The target is 8-oxo-dGTP diphosphatase from Desulfovibrionaceae.

Target sequence: MLHHNEYTNPLNVVCGILWRNERFLATQRPVNQSHAGYWEFPGGKVELGETLHIALKRELKEELGTTIFSPTFYCKINHNYGVTPLLIHFFQITVFEGEPTPLEGQTLSWITPKEANNLQFLEADKFLLQQLQQR

Starting nanobody, numbered sequentially rather than by an antibody scheme: QVQLQESGGGLVQAGGSLRLSCAASGRPSSLLQMAWFRQTPGKEREFVAAISWYTTNTLYADSVKGRLTISRGNAKNTVSLQMNVLKPDDTAVYYCAADADIRSDDYDYWGQGTQVTVSS

Folding the sequences together gives this model.
Amino acid sequence: MLHHNEYTNPLNVVCGILWRNERFLATQRPVNQSHAGYWEFPGGKVELGETLHIALKRELKEELGTTIFSPTFYCKINHNYGVTPLLIHFFQITVFEGEPTPLEGQTLSWITPKEANNLQFLEADKFLLQQLQQR
Amino acid sequence: QVQLQESGGGLVQAGGSLRLSCAASGRPSSLLQMAWFRQTPGKEREFVAAISWYTTNTLYADSVKGRLTISRGNAKNTVSLQMNVLKPDDTAVYYCAADADIRSDDYDYWGQGTQVTVSS
Repeated sequence: MLHHNEYTNPLNVVCGILWRNERFLATQRPVNQSHAGYWEFPGGKVELGETLHIALKRELKEELGTTIFSPTFYCKINHNYGVTPLLIHFFQITVFEGEPTPLEGQTLSWITPKEANNLQFLEADKFLLQQLQQR
Repeated sequence: QVQLQESGGGLVQAGGSLRLSCAASGRPSSLLQMAWFRQTPGKEREFVAAISWYTTNTLYADSVKGRLTISRGNAKNTVSLQMNVLKPDDTAVYYCAADADIRSDDYDYWGQGTQVTVSS
């Protein structure tokens, strides 16, 4: 019941930064989801029993039909939403097979970090965008 | 989509107890956390308590600490708010809210509310 005992397990999330030259893949939520029209990075929750890499491969295959290789860790972001702390792991991916296809009704766009300023991204992704713009 | 339905409100004398319940339907497997808020006419909606769907974490407003307890209900996809030692100041419409968006920091879904009235 005390405040300092409220964070026993963070929820792990993985996201992929797929690079094609100087552009990364951004996905836009379809009209039938919460925050419709917002842009984000492909990814999702790490399921019980999965490693981060297994979850990343599963999410990108499910969402885009893409098989990824040799993802490299980029950064980890803590984001606390009320009572559910999130730990978001971003991986860079430069080697993949299968052209990304919007398998969940999303819109896909290959954009530079600077171009991302013209799009409305989810709040949780804004810190990552700032990091990408500094490299 | 997630739909929320509150129940258990009513009239109670000061010092009494009530148990509110909220059932989530639709796609409740996507939930991150659920919360109770309350509102009196002319005031902003006030946070009461929250519980994480995936951890044991709970959070309470200072005004209700020690008197109100949020928990997972016996039925799947339900949460309860046990309200003890009720005061007239606890009179409000109580709303159930849910956050289902993994990278959003807003509560996306709201119930219609249930009235709690505490008489002196």

All structures and effects on binding here are a prediction model's presumably reasonable estimates, not measurements.

Problem: The parent, meaning the best design so far, is initially the starting nanobody. What happens when it takes Leu32His in CDR1 and Ile51Val in CDR2?

Solution: The variant is a poorer predicted binder. Neither it nor the parent docks with confidence, so contacts cannot explain the difference.

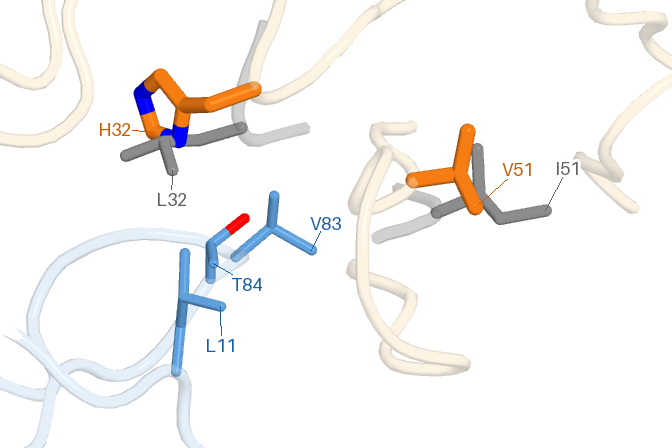
Leu32His and Ile51Val near target Leu11, Val83 and Thr84, with old side chains gray, new ones orange and target residues blue. These views use one predicted model apiece and draw its polar contacts as dashes; the description keeps to bonds found in a majority of the models.

Problem: How does Ile51Pro in CDR2 fare?

Solution: It is inferior by the score, and its placement stays uncertain. Proline removes a backbone hydrogen-bond donor, which might disturb the nanobody's fold.

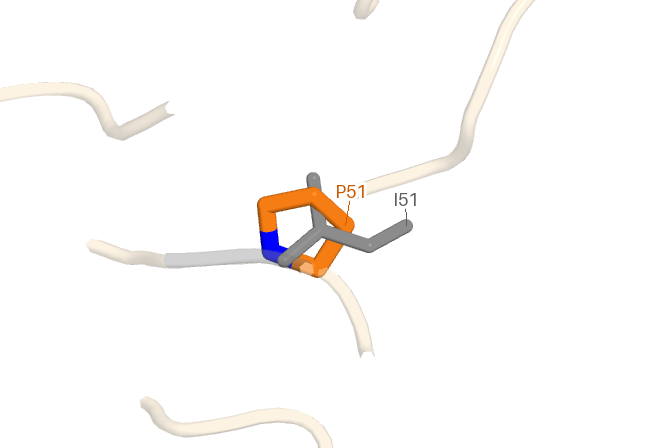
Ile51Pro, with the old binder overlaid on the new pose and no target residue near enough to draw.

Problem: What follows from Arg103Leu and Asp105Ile in CDR3?

Solution: The pair is expected to reduce affinity. Two charged side chains turn hydrophobic, but there is no reliable complex to show which swap matters.

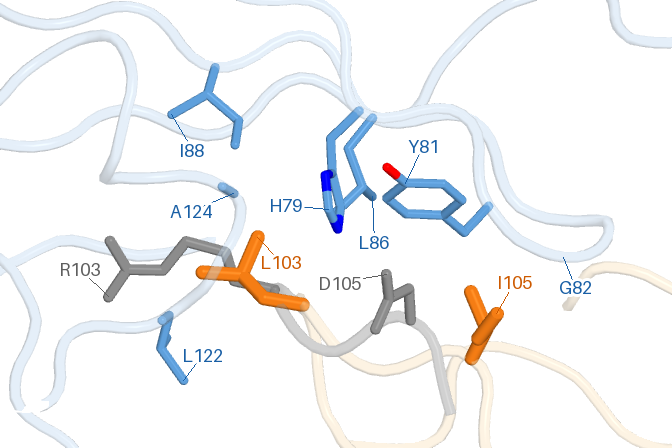
Arg103Leu and Asp105Ile near target Tyr81, Ile88 and Leu122.

Problem: What does Ile102Val in CDR3 do?

Solution: Predicted binding is essentially unchanged. Val102 rests against target Val13 and Lys45, whereas Ile102 has no dependable placement, but the starting design remains the parent.

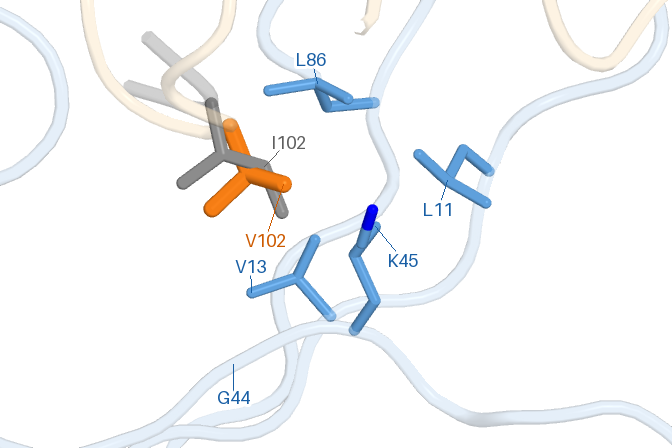
Ile102Val near target Val13, Lys45 and Leu86.

Problem: How do Leu59Tyr in CDR2 and Asp101Leu in CDR3 compare with the parent?

Solution: They give a poorer predicted binder. One swap adds an aromatic ring and the other removes a charge, but the docking is too uncertain to reveal a cause.

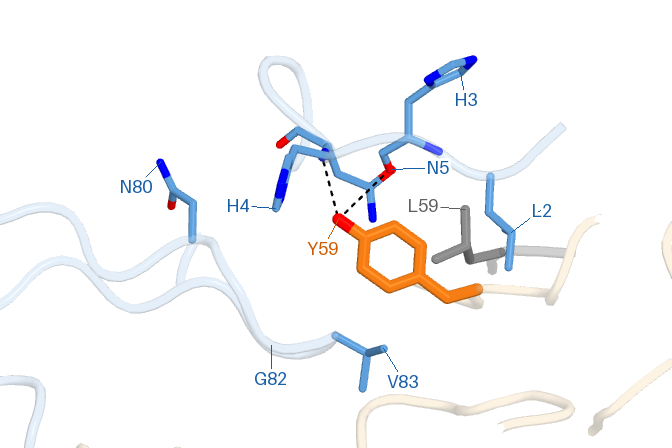
Leu59Tyr near target His4, Asn5 and Val83.

Problem: What is the effect of Ser104Val in CDR3?

Solution: The modelled interface improves greatly, and this design becomes the parent. The previously unsettled nanobody now has a defined position, with Val104 against His35 in a target loop. A branched, nonpolar side chain probably covers that ring better than serine's small hydroxyl, and may also steady CDR3.

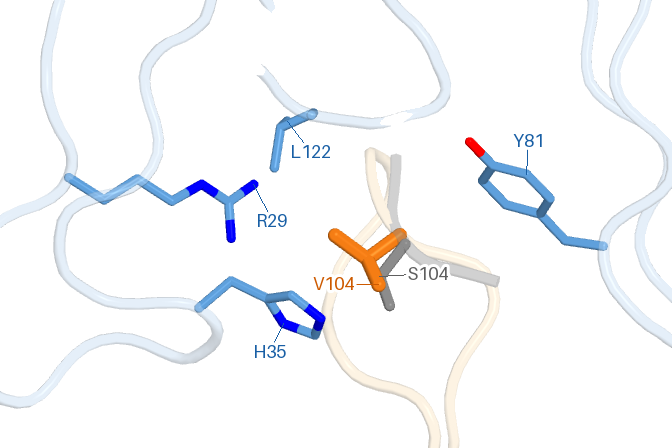
Ser104Val near target Arg29, His35, Tyr81 and Leu122.

Problem: How does this parent respond to Arg103Met and Val104Asn in CDR3?

Solution: The variant is far inferior by the score and no longer docks reliably. In the parent, Arg103 forms salt bridges with target Glu40 and Asp125, packs against Leu122 and hydrogen-bonds through its backbone to Tyr81. Methionine cannot pair with those acids, and asparagine puts a polar group where Val104 meets target His35. Either swap could be responsible.

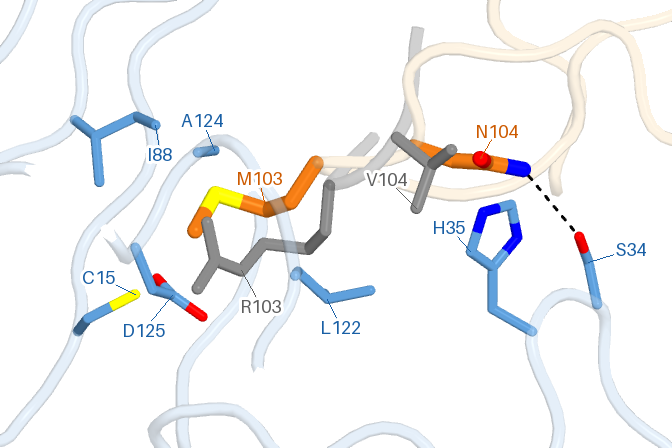
Arg103Met and Val104Asn near target His35, Leu122 and Asp125.

Problem: What comes of Asn57Arg in CDR2?

Solution: It is expected to reduce affinity. Asn57 packs against target Val83 and hydrogen-bonds to its backbone. Arginine touches target Tyr7, Val83 and Pro85 but gives up that bond, while binder Tyr54, Thr55 and Leu59 lose contact with target Tyr7, Asn9 and Val83, respectively. The short amide seems to fit this loop better.

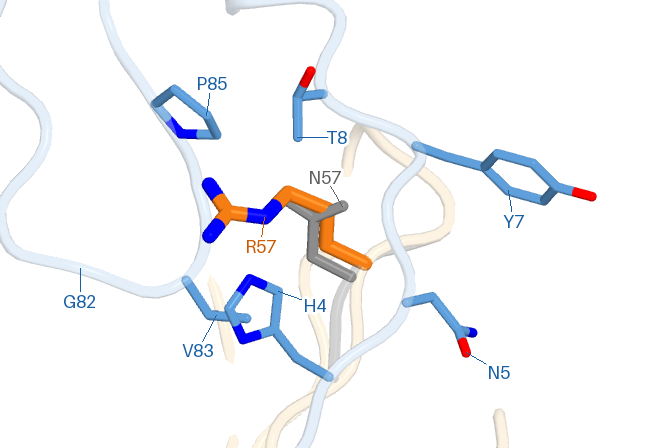
Asn57Arg near target Tyr7, Val83 and Pro85.

Problem: What happens with Leu32Gln in CDR1 and Ser52Asn in CDR2?

Solution: The modelled interface deteriorates sharply, leaving no trustworthy placement. The parent's Leu32 packs against target Tyr81 and Thr84 and makes a backbone hydrogen bond to Thr84. Its Ser52 nestles against target Val83 and Thr84, also bonding to the latter. Added polarity at 32 or added bulk at 52 could upset this shared grip.

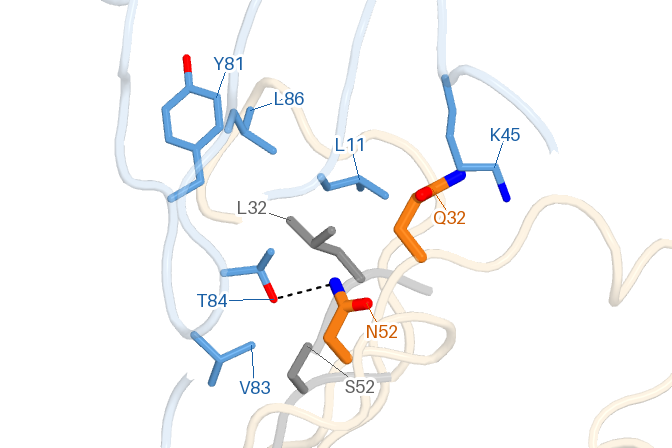
Leu32Gln and Ser52Asn near target Tyr81, Val83 and Thr84.

Problem: What does Asp101Leu in CDR3 do on its own?

Solution: It makes a much poorer predicted binder. Asp101 has a salt bridge with target Arg29 and a hydrogen bond to Ser34, whereas leucine merely leans on Arg29. Binder Arg103 gains contacts with target Phe41, Ile88 and Ala124, while binder Tyr54 leaves target Tyr7. The gains apparently cannot make up for the lost polar pairing.

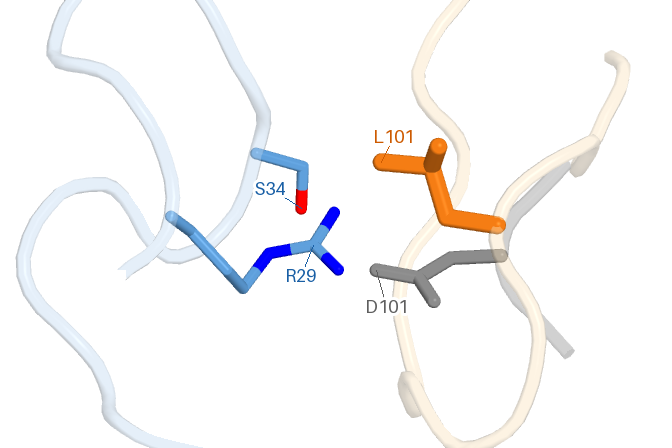
Asp101Leu near target Arg29 and Ser34.

Problem: How do Tyr54Asp in CDR2 and Val104Met in CDR3 fare?

Solution: They are expected to reduce affinity greatly, and the docking becomes uncertain. The parent's Tyr54 lies against target Tyr7, Leu11 and Lys45, a surface too broad for aspartate to cover. Methionine may also fit target His35 less neatly than compact valine, but this step cannot separate the two effects.

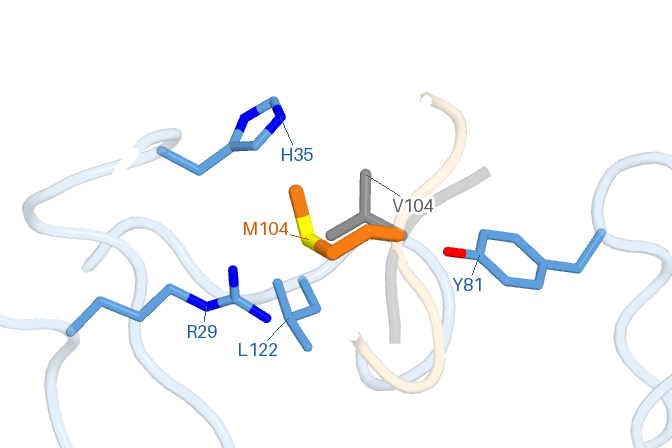
Val104Met near target Arg29, His35 and Leu122.

Problem: What does Ile102Val in CDR3 do now that the parent carries Val104?

Solution: The variant is superior by the score and becomes the parent. Ile102 touches target Val13 and Lys45, and valine keeps only Val13. Meanwhile, binder Leu32 reaches target Leu86, binder Arg103 reaches target Cys15, and binder Asp108 hydrogen-bonds to target Ser34. Trimming a methyl group may let the loops settle closer. The same swap was neutral earlier, so its value seems to depend on context.

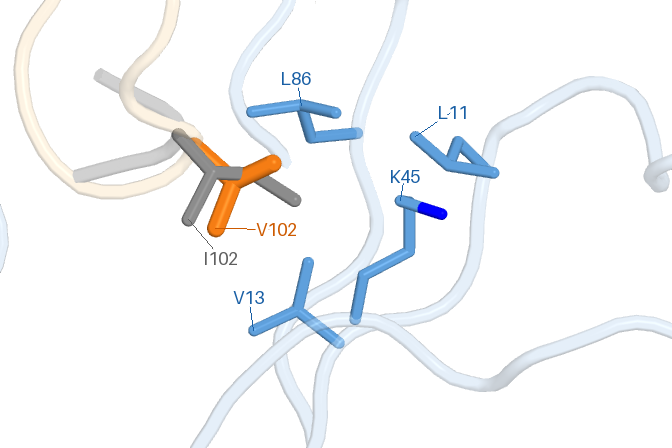
Ile102Val near target Leu11, Val13 and Lys45.

Problem: What is the effect of Leu32Phe in CDR1?

Solution: The modelled interface deteriorates. Leucine packs against target Thr84 and Leu86, while phenylalanine trades Leu86 for Leu11. Binder Val102 gains contact with target Lys45, but binder Gln33 loses its hydrogen bond to the backbone of target Val83. Binder Ser52 and Tyr54 also part from target Val83 and Tyr7, respectively. The larger ring probably displaces its neighbours.

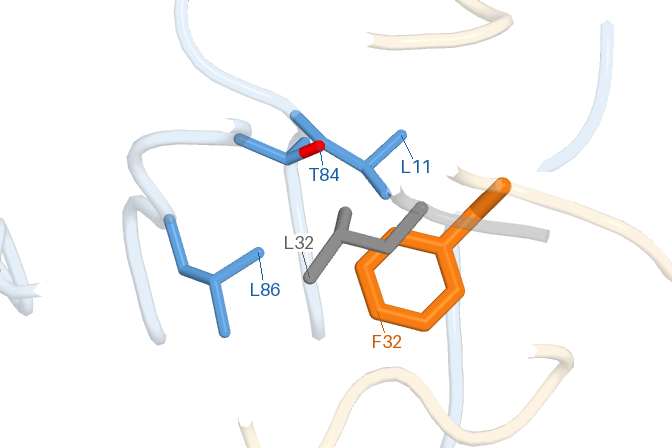
Leu32Phe near target Leu11, Thr84 and Leu86.

Problem: What follows from Leu32Ser in CDR1 and Arg103Tyr in CDR3?

Solution: The result is a far poorer predicted binder, with no credible docking. Serine offers little to replace Leu32's packing against target Thr84 and Leu86. Tyrosine cannot reproduce Arg103's salt bridges to target Glu40 and Asp125. Both losses are plausible causes.

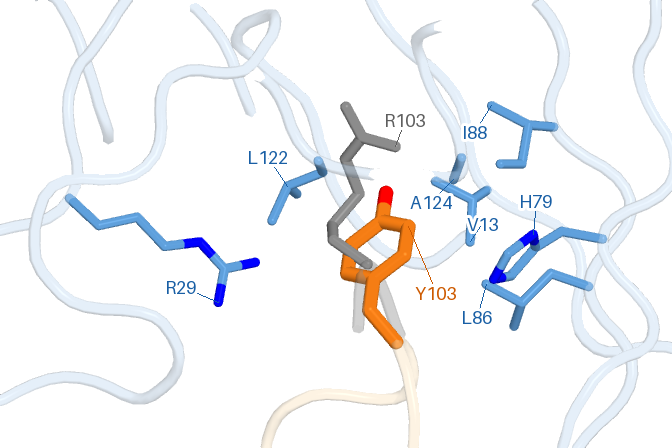
Arg103Tyr near target Val13, Ile88 and Leu122.

Problem: How do Asp105Tyr and Asp108Gln in CDR3 compare with the parent?

Solution: Together they are expected to enhance affinity, and both are carried forward. Asp105 touches target Tyr81, and tyrosine extends that contact to Gly82. Gln108 only grazes target Ser34, to which Asp108 hydrogen-bonds. Binder Ser29 gains a backbone hydrogen bond to target Lys45, though binder Leu32, Tyr54 and Thr55 lose packing against target Thr84, Lys45 and Asn9, respectively. The ring's wider coverage may help, but neither swap is tested alone.

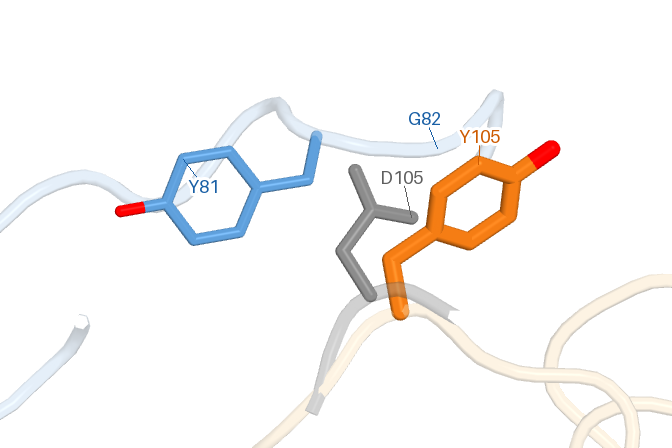
Asp105Tyr near target Tyr81 and Gly82.

Problem: What happens with Leu32Val and Gln33Asp in CDR1?

Solution: The modelled interface improves, and both swaps are kept. Val32 retains the backbone hydrogen bond to target Thr84 and packs there instead of against Leu86. Like Gln33, Asp33 bonds to the backbone of target Val83 and Thr84; it loses touch with Gly82 but adds a further hydrogen bond to Thr84. Binder Thr55 regains target Asn9, while binder Arg103 loses a bond to the backbone of target Phe41. Shorter side chains may hug this loop better, though the credit belongs to the pair.

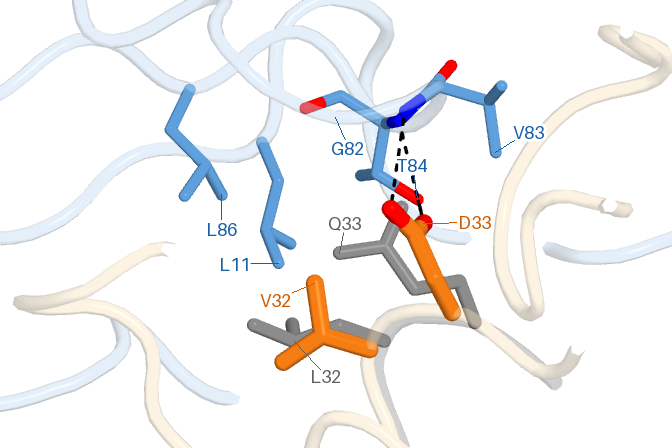
Gln33Asp and Leu32Val near target Val83, Thr84 and Leu86.

This design is the best overall, far superior to the start by the score and confidently docked. It carries Leu32Val, Gln33Asp, Ile102Val, Ser104Val, Asp105Tyr and Asp108Gln.

Final sequence: QVQLQESGGGLVQAGGSLRLSCAASGRPSSLVDMAWFRQTPGKEREFVAAISWYTTNTLYADSVKGRLTISRGNAKNTVSLQMNVLKPDDTAVYYCAADADVRVYDYQYWGQGTQVTVSS

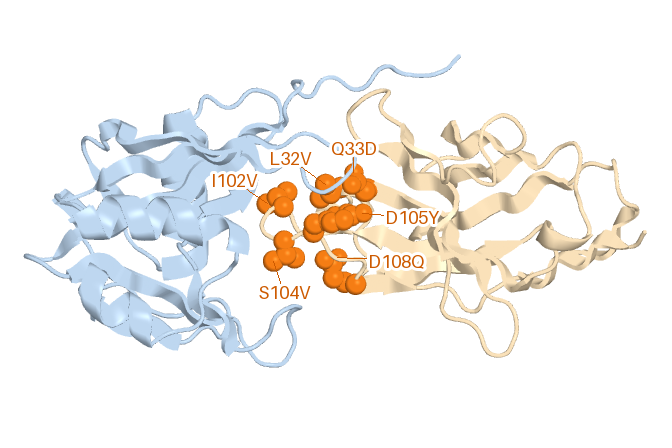
The final complex, with the target pale blue, the binder pale orange and side chains that differ from the start as orange spheres.

The predictions favor a CDR3 that combines matched charges with compact nonpolar packing. Binder Asp101 pairs with target Arg29, and binder Arg103 with target Glu40 and Asp125. Valine suits both position 102, against target Val13 and Leu86, and position 104, against target His35 and Leu122. Binder Tyr105 covers target Tyr81 and Gly82.

At the target's Val83–Thr84 loop, they favor a modest aliphatic residue at binder position 32 and short hydrogen-bonding side chains: Asp33, Ser52 and Asn57. Nearby, the ring of binder Tyr54 spans target Tyr7, Leu11 and Lys45.

The clearest things to avoid are a hydrophobic replacement for Asp101 and bulky residues such as Phe32 or Arg57. Replacing Arg103, Val104, Ser52 or Tyr54 also looks risky in the models, although that evidence comes only from paired swaps.